Scientist: The target is a metalloprotease: MGVRVRTAVTPNGWWGAYDHRRRLITLRPGLGPIQLKCTLMHELGHAHYGHTGVTGKQEALANRWAAYRLIDFEDMLEVASVEQSSTGVAAALEVMPDVLETYLQLLTRAQLGALRSAALSRVA

The starting binder is a nanobody, numbered sequentially along its chain: DVQLVESGGGLVQPGGSLRLSCAASGRVSSNTTFGWFRQAPGKAREFVVAILIGGAIHDAVSLEGRFTISRDNAKNTVYLQINSLRPEDTAVYYCASTTQLDVEPLVREGGYDYWGQGTLVTVSS

Backbone model:
């Protein structure tokens, strides 16, 4: 059961929009590769939840769903052992910085502990 | 570098169904988009359907939903389910892949970086 995707002008210049009645994602033309990837996954989050409106709660759910799918924890550990800044980490993971921020809020205490250990080990 | 190998082609009767497979190997990233094309005898290769990250689908409207794409990320395999087969579906079917995510280029051969050798589907009249 597929969600279809197209490129076209979006309402109010939004980067993406999801129409649940049509099960259709529309992406704005001219997005950069990282912007497009993150936007597509965000709209797939709306599709996952069956969202038909635009509310703060719906946006937060879509953001969390997308962040968890865009970042693999093992990749996060590897990047954290090399990169010192959040900007550098986001770039290395090829995600928008706000996606990384959302992802970090989703981690368990055990995962955060593992990340702290990986960050401490990045010193030669 | 990605290697693509199609399989599942064969002879089928009109109204039947067929499932094609495309096994991907090599450096297949999570950002990989897969597409299916077909080439009927004497015709140009034409776009059928593509599957992007997260399972988003872009398909040719003229095929009326008879072609369903899916992917198994654990096996790096893409499937094309063809239902209600018609004689005009007779073609060599090709799997292709790319890491670029823009939708418009996906309907053209130039939008893909790697191609399989093709698998023949014949629908007897």
């Amino acid at each position: 059961m597929g969600v279809r995707v197209r490129t076209a002008v979006t309402p109010n210049g939004w980067w993406g929009a999801y129409d649940h009645r049509r099960r259709l994602i529309t992406l704005r033309p001219g997005l950069g590769p990282i912007q497009l990837k993150c936007t597509l996954m965000h709209e797939l989050g709306h599709a996952h939840y069956g969202h038909t409106g635009v509310t703060g709660k719906q946006e937060a759910l879509a953001n969390r769903w997308a962040a968890y799918r865009l970042i693999d924890f093992e990749d996060m550990l590897e990047v954290a052992s090399v990169e010192q800044s959040s900007t550098g980490v986001a770039a290395a993971l090829e995600v928008m910085p706000d996606v990384l921020e959302t992802y970090l809020q989703l981690l368990t205490r055990a995962q955060l502990g593992a990340l702290r250990s990986a960050a401490l080990s990045r010193v030669a | 570098d990605v290697q693509l190998v199609e399989s599942g082609g064969g002879l089928v009767q009109p109204g039947g169904s067929l499932r094609l497979s495309c096994a991907a190997s090599g450096r297949v990233s999570s950002n990989t988009t897969f597409g299916w094309f077909r080439q009927a005898p004497g015709k140009a290769r034409e776009f059928v359907v593509a599957i992007l990250i997260g399972g988003a689908i872009h398909d040719a409207v003229s095929l009326e939903g008879r072609f369903t794409i899916s992917r198994d990320n654990a096996k790096n395999t893409v499937y094309l389910q063809i239902n209600s087969l018609r004689p005009e579906d007779t073609a060599v079917y090709y799997c292709a892949s790319t890491t670029q995510l823009d939708v418009e280029p996906l309907v053209r051969e130039g939008g893909y970086d790697y191609w399989g050798q093709g698998t023949l589907v014949t629908v007897s009249s």

Colleague: None of these binders has been made or tested, so structures and binding effects alike are predictions.

Scientist: Binder G54, in CDR2, only grazes target M41 and L44. Tell me what G54E does to affinity.

Colleague: It raises predicted affinity, making this mutant the current lead. E54 rests against target M41, L44, W65 and R69, probably filling space that glycine leaves empty. Binder I53 trades target K37 for L44 and binder D102 reaches target L36, while binder L52 and A56 lose some packing.

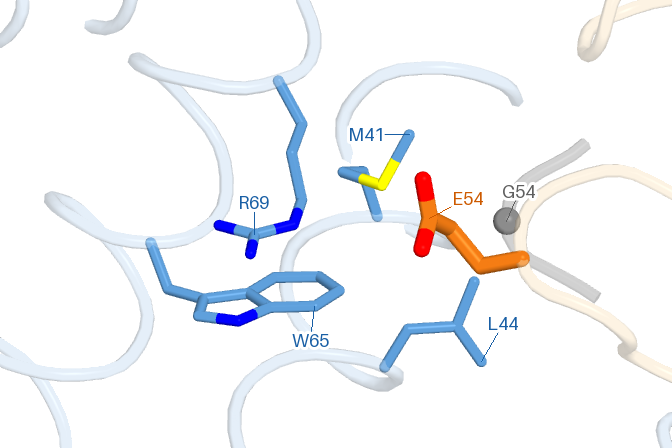
G54E is shown with target M41, L44, W65 and R69, with the old side chain gray, the new one orange and target residues blue. These views use one predicted model apiece and draw its polar contacts as dashes; the description keeps to bonds found in a majority of the models.

Scientist: Binder E54 has those contacts, and H58 hydrogen-bonds to the backbone of target V5. E54Y with H58V: keep or toss?

Colleague: Toss; predicted binding is far worse, with no reliable pose. Tyrosine may crowd the site, and valine's side chain cannot hydrogen-bond, but their effects can't be separated.

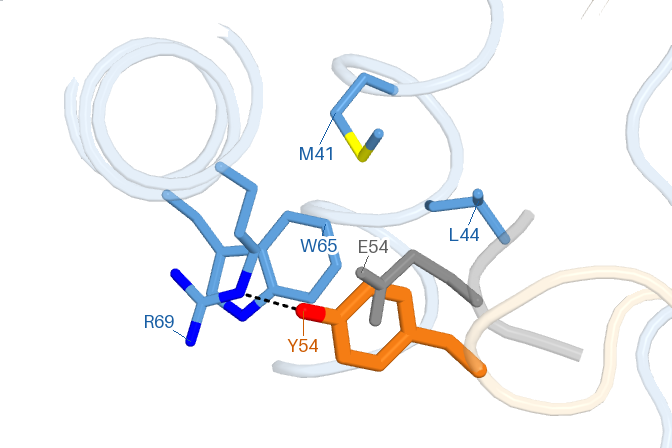
E54Y is shown with target M41, L44, W65 and R69.

Scientist: Imagine the current lead with G55I, L101R, V103L and E104I. Binder G55 brushes target V3, L101 touches target L36 and K37, V103 touches target V5 and R6, and E104 has no stable partner. How would affinity compare?

Colleague: It is predicted to be much lower, and the binder has no clear placement. Arginine near the positive target K37 could be unfavorable, though any of the substitutions might contribute.

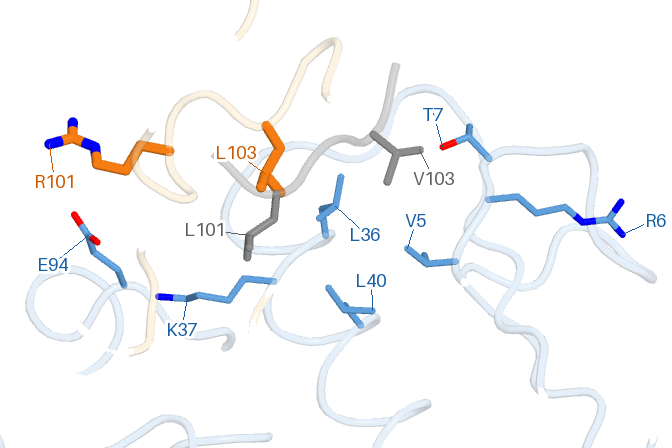
L101R and V103L are laid onto the earlier pose near target V5, R6, L36 and K37.

Scientist: Binder I57 forms backbone hydrogen bonds with target V3 and V5. Would binding be better or worse after I57T?

Colleague: Neither; it is predicted to be similar, so the current lead stays. Threonine keeps those bonds, plausibly because pairing with this target strand relies on the main chain.

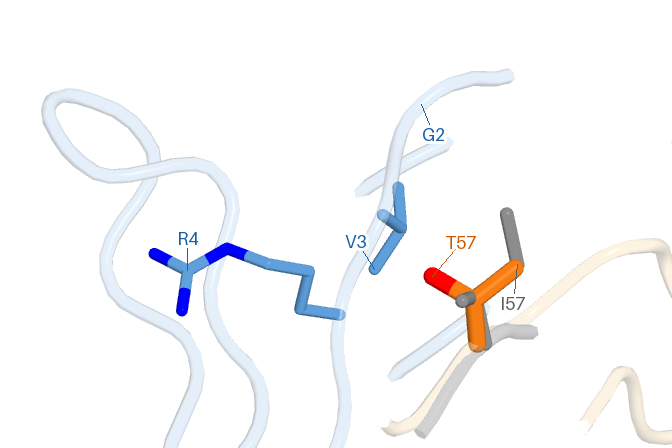
I57T is shown with target G2, V3 and R4.

Scientist: Binder A56 lightly touches target V3, V5 and L44, while E104 has no steady contact. Is the A56S, E104Q mutant expected to keep, gain or lose binding?

Colleague: It is expected to lose a great deal, and no dependable pose emerges. A hydroxyl may suit those hydrophobic neighbors poorly, but E104Q could also matter.

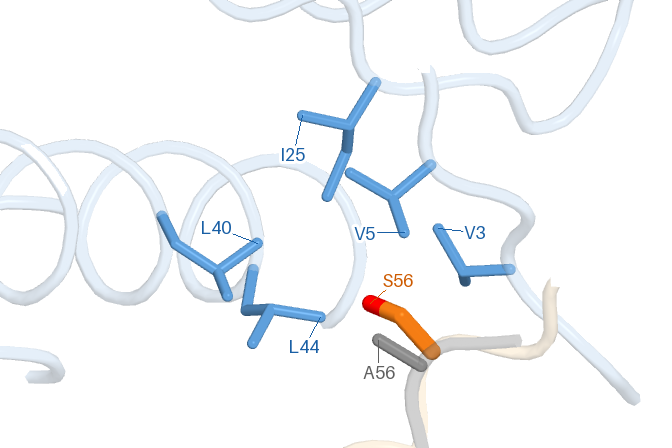
A56S is laid onto the earlier pose near target V3, V5 and L44.

Scientist: Binder G55 just brushes target V3. What does G55H alone do to affinity?

Colleague: It lowers predicted affinity, so it is set aside. H55 makes a backbone hydrogen bond with target V3 and binder I57 meets target G2, but binder D102 leaves target L36. The gains may not repay that loss.

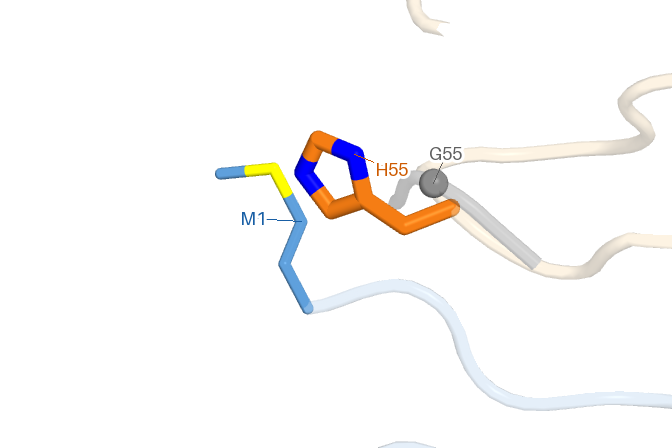
G55H is shown with target M1.

Scientist: Binder E54 lies against target M41, L44, W65 and R69, A56 skims target V3, V5 and L44, D102 touches target L36, and E104 is unengaged. E54Q, A56M, D102L and E104T together: keep or toss?

Colleague: Toss; computed binding falls sharply, with no trustworthy pose. Methionine may be too large at binder position 56, or removing several negative charges may hurt near the target's arginines and lysine.

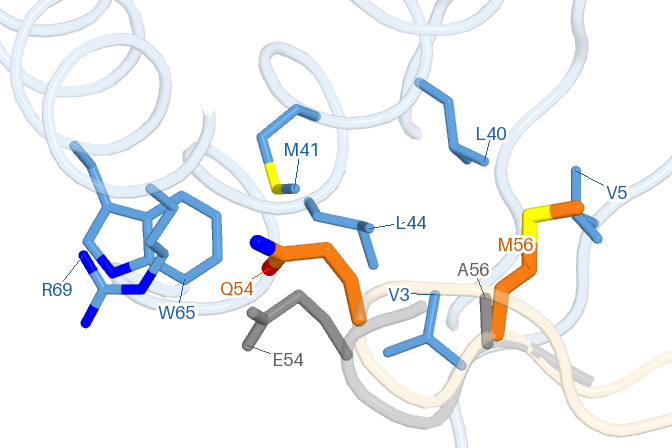
E54Q and A56M are laid onto the earlier pose near target V3, V5, M41, L44, W65 and R69.

Scientist: Binder I57 pairs with the backbone of target V3 and V5, and H58 bonds to that of V5. With I57V and H58L, how would affinity compare?

Colleague: Predicted affinity is far below the current lead's. V57 bonds only to target V3, and L58 hardly reaches target V5. Losing the hydrogen bonds to V5 probably loosens the strand pairing.

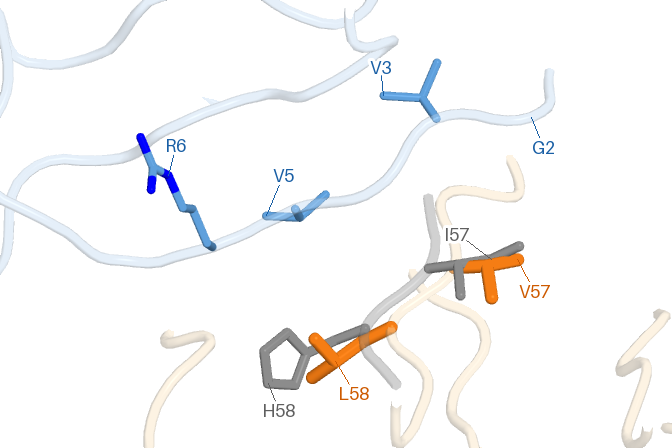
I57V and H58L are shown with target G2, V3, V5 and R6.

Scientist: Binder L52 presses against target V5, whose backbone binder H58 holds. Better or worse after L52G and H58Q?

Colleague: Much worse, by prediction, and the pose is uncertain. Glycine removes a hydrophobic side chain, and glutamine may not reproduce histidine's bond. Every H58 replacement so far fares badly, though always alongside another substitution.

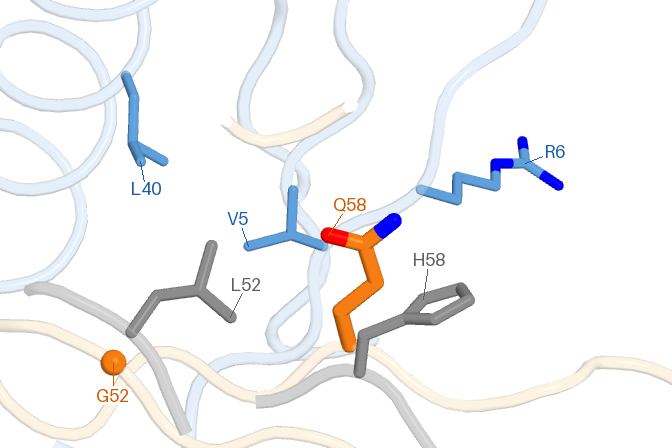
H58Q and L52G are shown with target V5, R6 and L40.

Scientist: Binder I53 nestles against target L40, M41 and L44, and D59 grazes target R4. Should I53Y with D59Y keep, gain or lose binding?

Colleague: It is predicted to lose heavily, with no convincing placement. An aromatic ring at binder position 53 may be too bulky against the target helix, although that substitution isn't isolated.

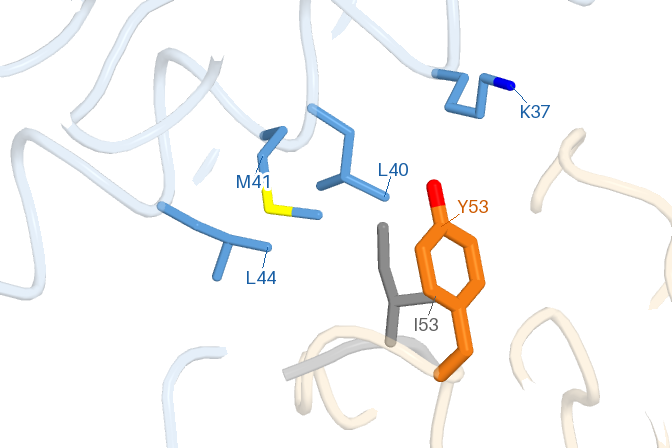
I53Y is laid onto the earlier pose near target K37, L40, M41 and L44.

Scientist: Tell me what I53L, G55H, I57T and Y112W do together. Binder I53 sits on that helix, G55 brushes target V3, I57 pairs with the target strand, and Y112 has no steady contact.

Colleague: They raise predicted affinity, and all carry forward into the current lead. L53 keeps the helix contacts, H55 packs against target M1 and L44, and T57 adds a hydrogen bond to target V3's backbone. W112 remains unengaged. Binder L52 and A56 regain target L40 and V5 respectively, while E54 loses target M41, L44 and W65. Since G55H alone hurts and I57T alone is neutral, their effects may depend on their neighbors; no single substitution earns the credit.

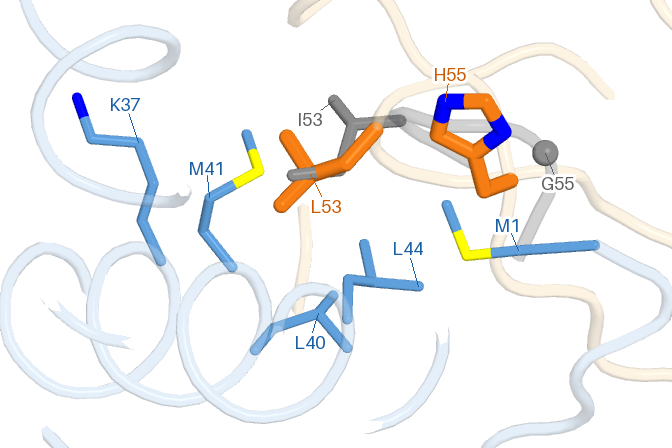
I53L and G55H are shown with target M1, L40, M41 and L44.

Scientist: Neither binder N31, in CDR1, nor P105, in CDR3, steadily touches the target. N31M with P105L: keep or toss?

Colleague: Keep; modelled binding improves, and both join the current lead. M31 reaches target M41 and L70, and binder E104 now meets target T7, though L105 makes no stable contact. Methionine plausibly extends the hydrophobic interface, while replacing proline may let CDR3 adjust. Either could help.

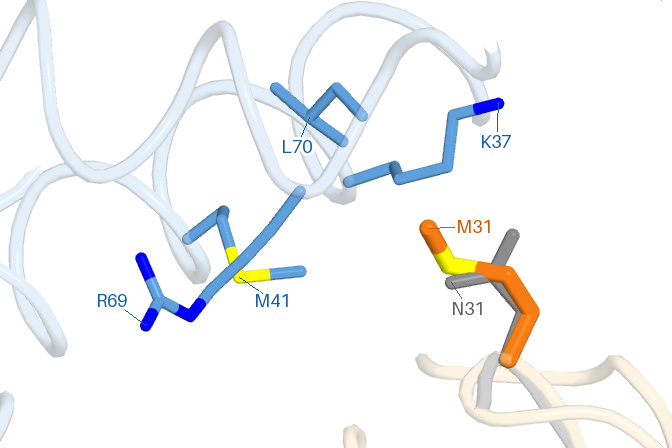
N31M is shown with target K37, M41, R69 and L70.

Scientist: Imagine adding L52F, T57K, D102L and V103S. Binder L52 touches target L40, T57 bonds to target V3 and V5, D102 touches target L36, and V103 touches target R6. How would affinity compare?

Colleague: It is predicted to be far lower, without a credible pose. Lysine lacks threonine's hydroxyl and phenylalanine may crowd the helix, but the cause is unresolved.

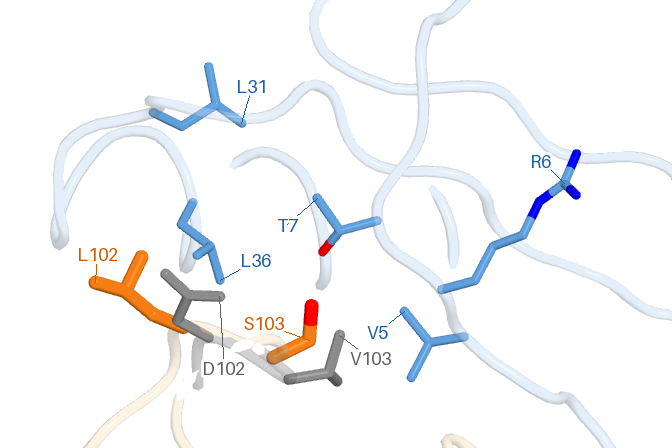
D102L and V103S are laid onto the earlier pose near target V5, R6, T7 and L36.

Scientist: Binder D59 forms a salt bridge with target R4. Better or worse after D59G?

Colleague: Neither; predicted binding is similar, and the current lead keeps D59. The bridge disappears, suggesting it contributes little, perhaps because water competes for both charges.

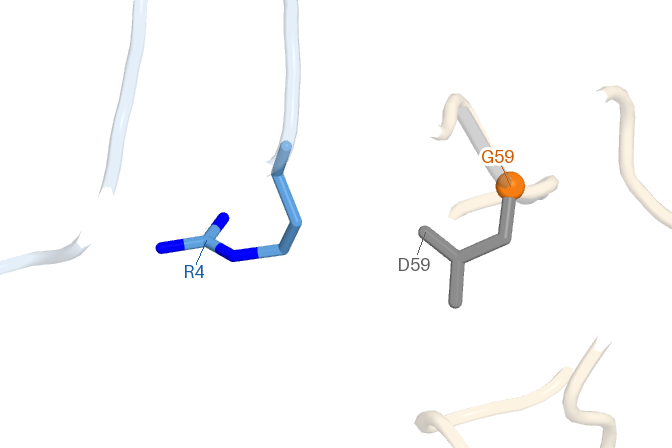
D59G is shown with target R4.

Scientist: Binder L53 lies against target L40, M41 and L44, and T57 bonds to target V3 and V5. Is L53M with T57S likely to keep, gain or lose binding?

Colleague: A large loss is predicted. The binder shifts, leaving M53 just grazing target G2 and S57 without steady contact. Binder M31, H55 and D102 lose target L70, L44 and L36 respectively. The branched side chains may hold a fit that these similar replacements cannot.

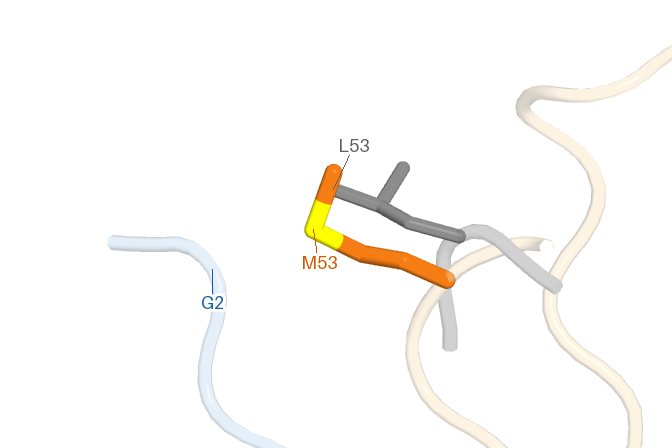
L53M is shown with target G2, with the old binder laid onto the new pose.

Scientist: Binder D59 still bridges to target R4 in the current lead. Tell me what D59W does to affinity.

Colleague: It leaves predicted affinity about unchanged and isn't adopted. W59 finds no stable partner, and binder H55 loses target L44. As with glycine, the bridge appears dispensable.

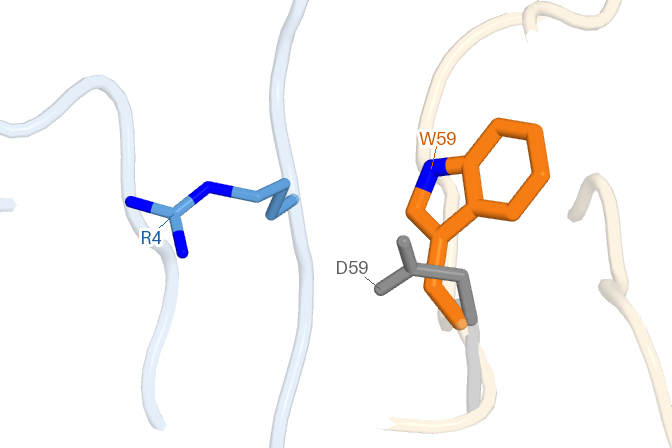
D59W is shown with target R4.

Scientist: Which design is best overall?

Colleague: The one carrying N31M, I53L, G54E, G55H, I57T, P105L and Y112W, predicted to bind far better than the start, with a confidently modelled interface: DVQLVESGGGLVQPGGSLRLSCAASGRVSSMTTFGWFRQAPGKAREFVVAILLEHATHDAVSLEGRFTISRDNAKNTVYLQINSLRPEDTAVYYCASTTQLDVELLVREGGWDYWGQGTLVTVSS

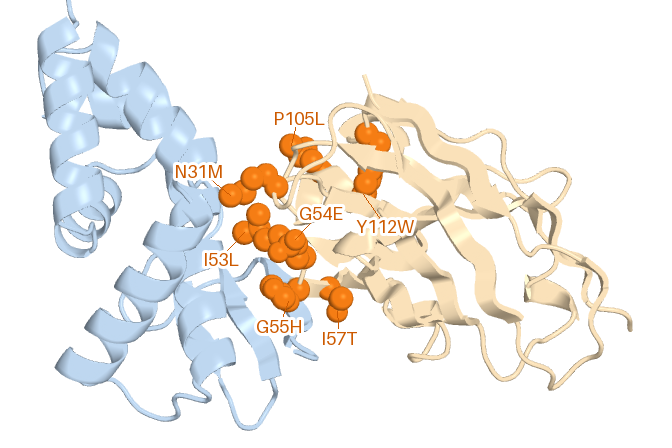
The final complex shows the target in pale blue and the binder in pale orange, with side chains that differ from the start as orange spheres.

Scientist: What does this target want from a binder?

Colleague: The predictions favor a CDR2 that pairs with the target strand at V3 and V5, using binder T57's backbone and the hydrogen-bonding side chains of T57 and H58, beside a small A56. They also favor nonaromatic hydrophobic side chains at binder 31, 52 and 53, covering target L40, M41, L44 and L70. In CDR3, binder L101 and D102 cover target L36, while V103 and E104 meet target R6 and T7.

Context matters: binder H55 is favored only alongside other substitutions, and E54 helps initially but is absent from the final contacts. Binder position 59 tolerates both tiny and bulky residues. The predictions argue against aromatic bulk at binder 52 to 54, larger or polar residues at 56, positive charge at 101, and disrupting the bonds at 57 and 58, though all those warnings come from combined substitutions.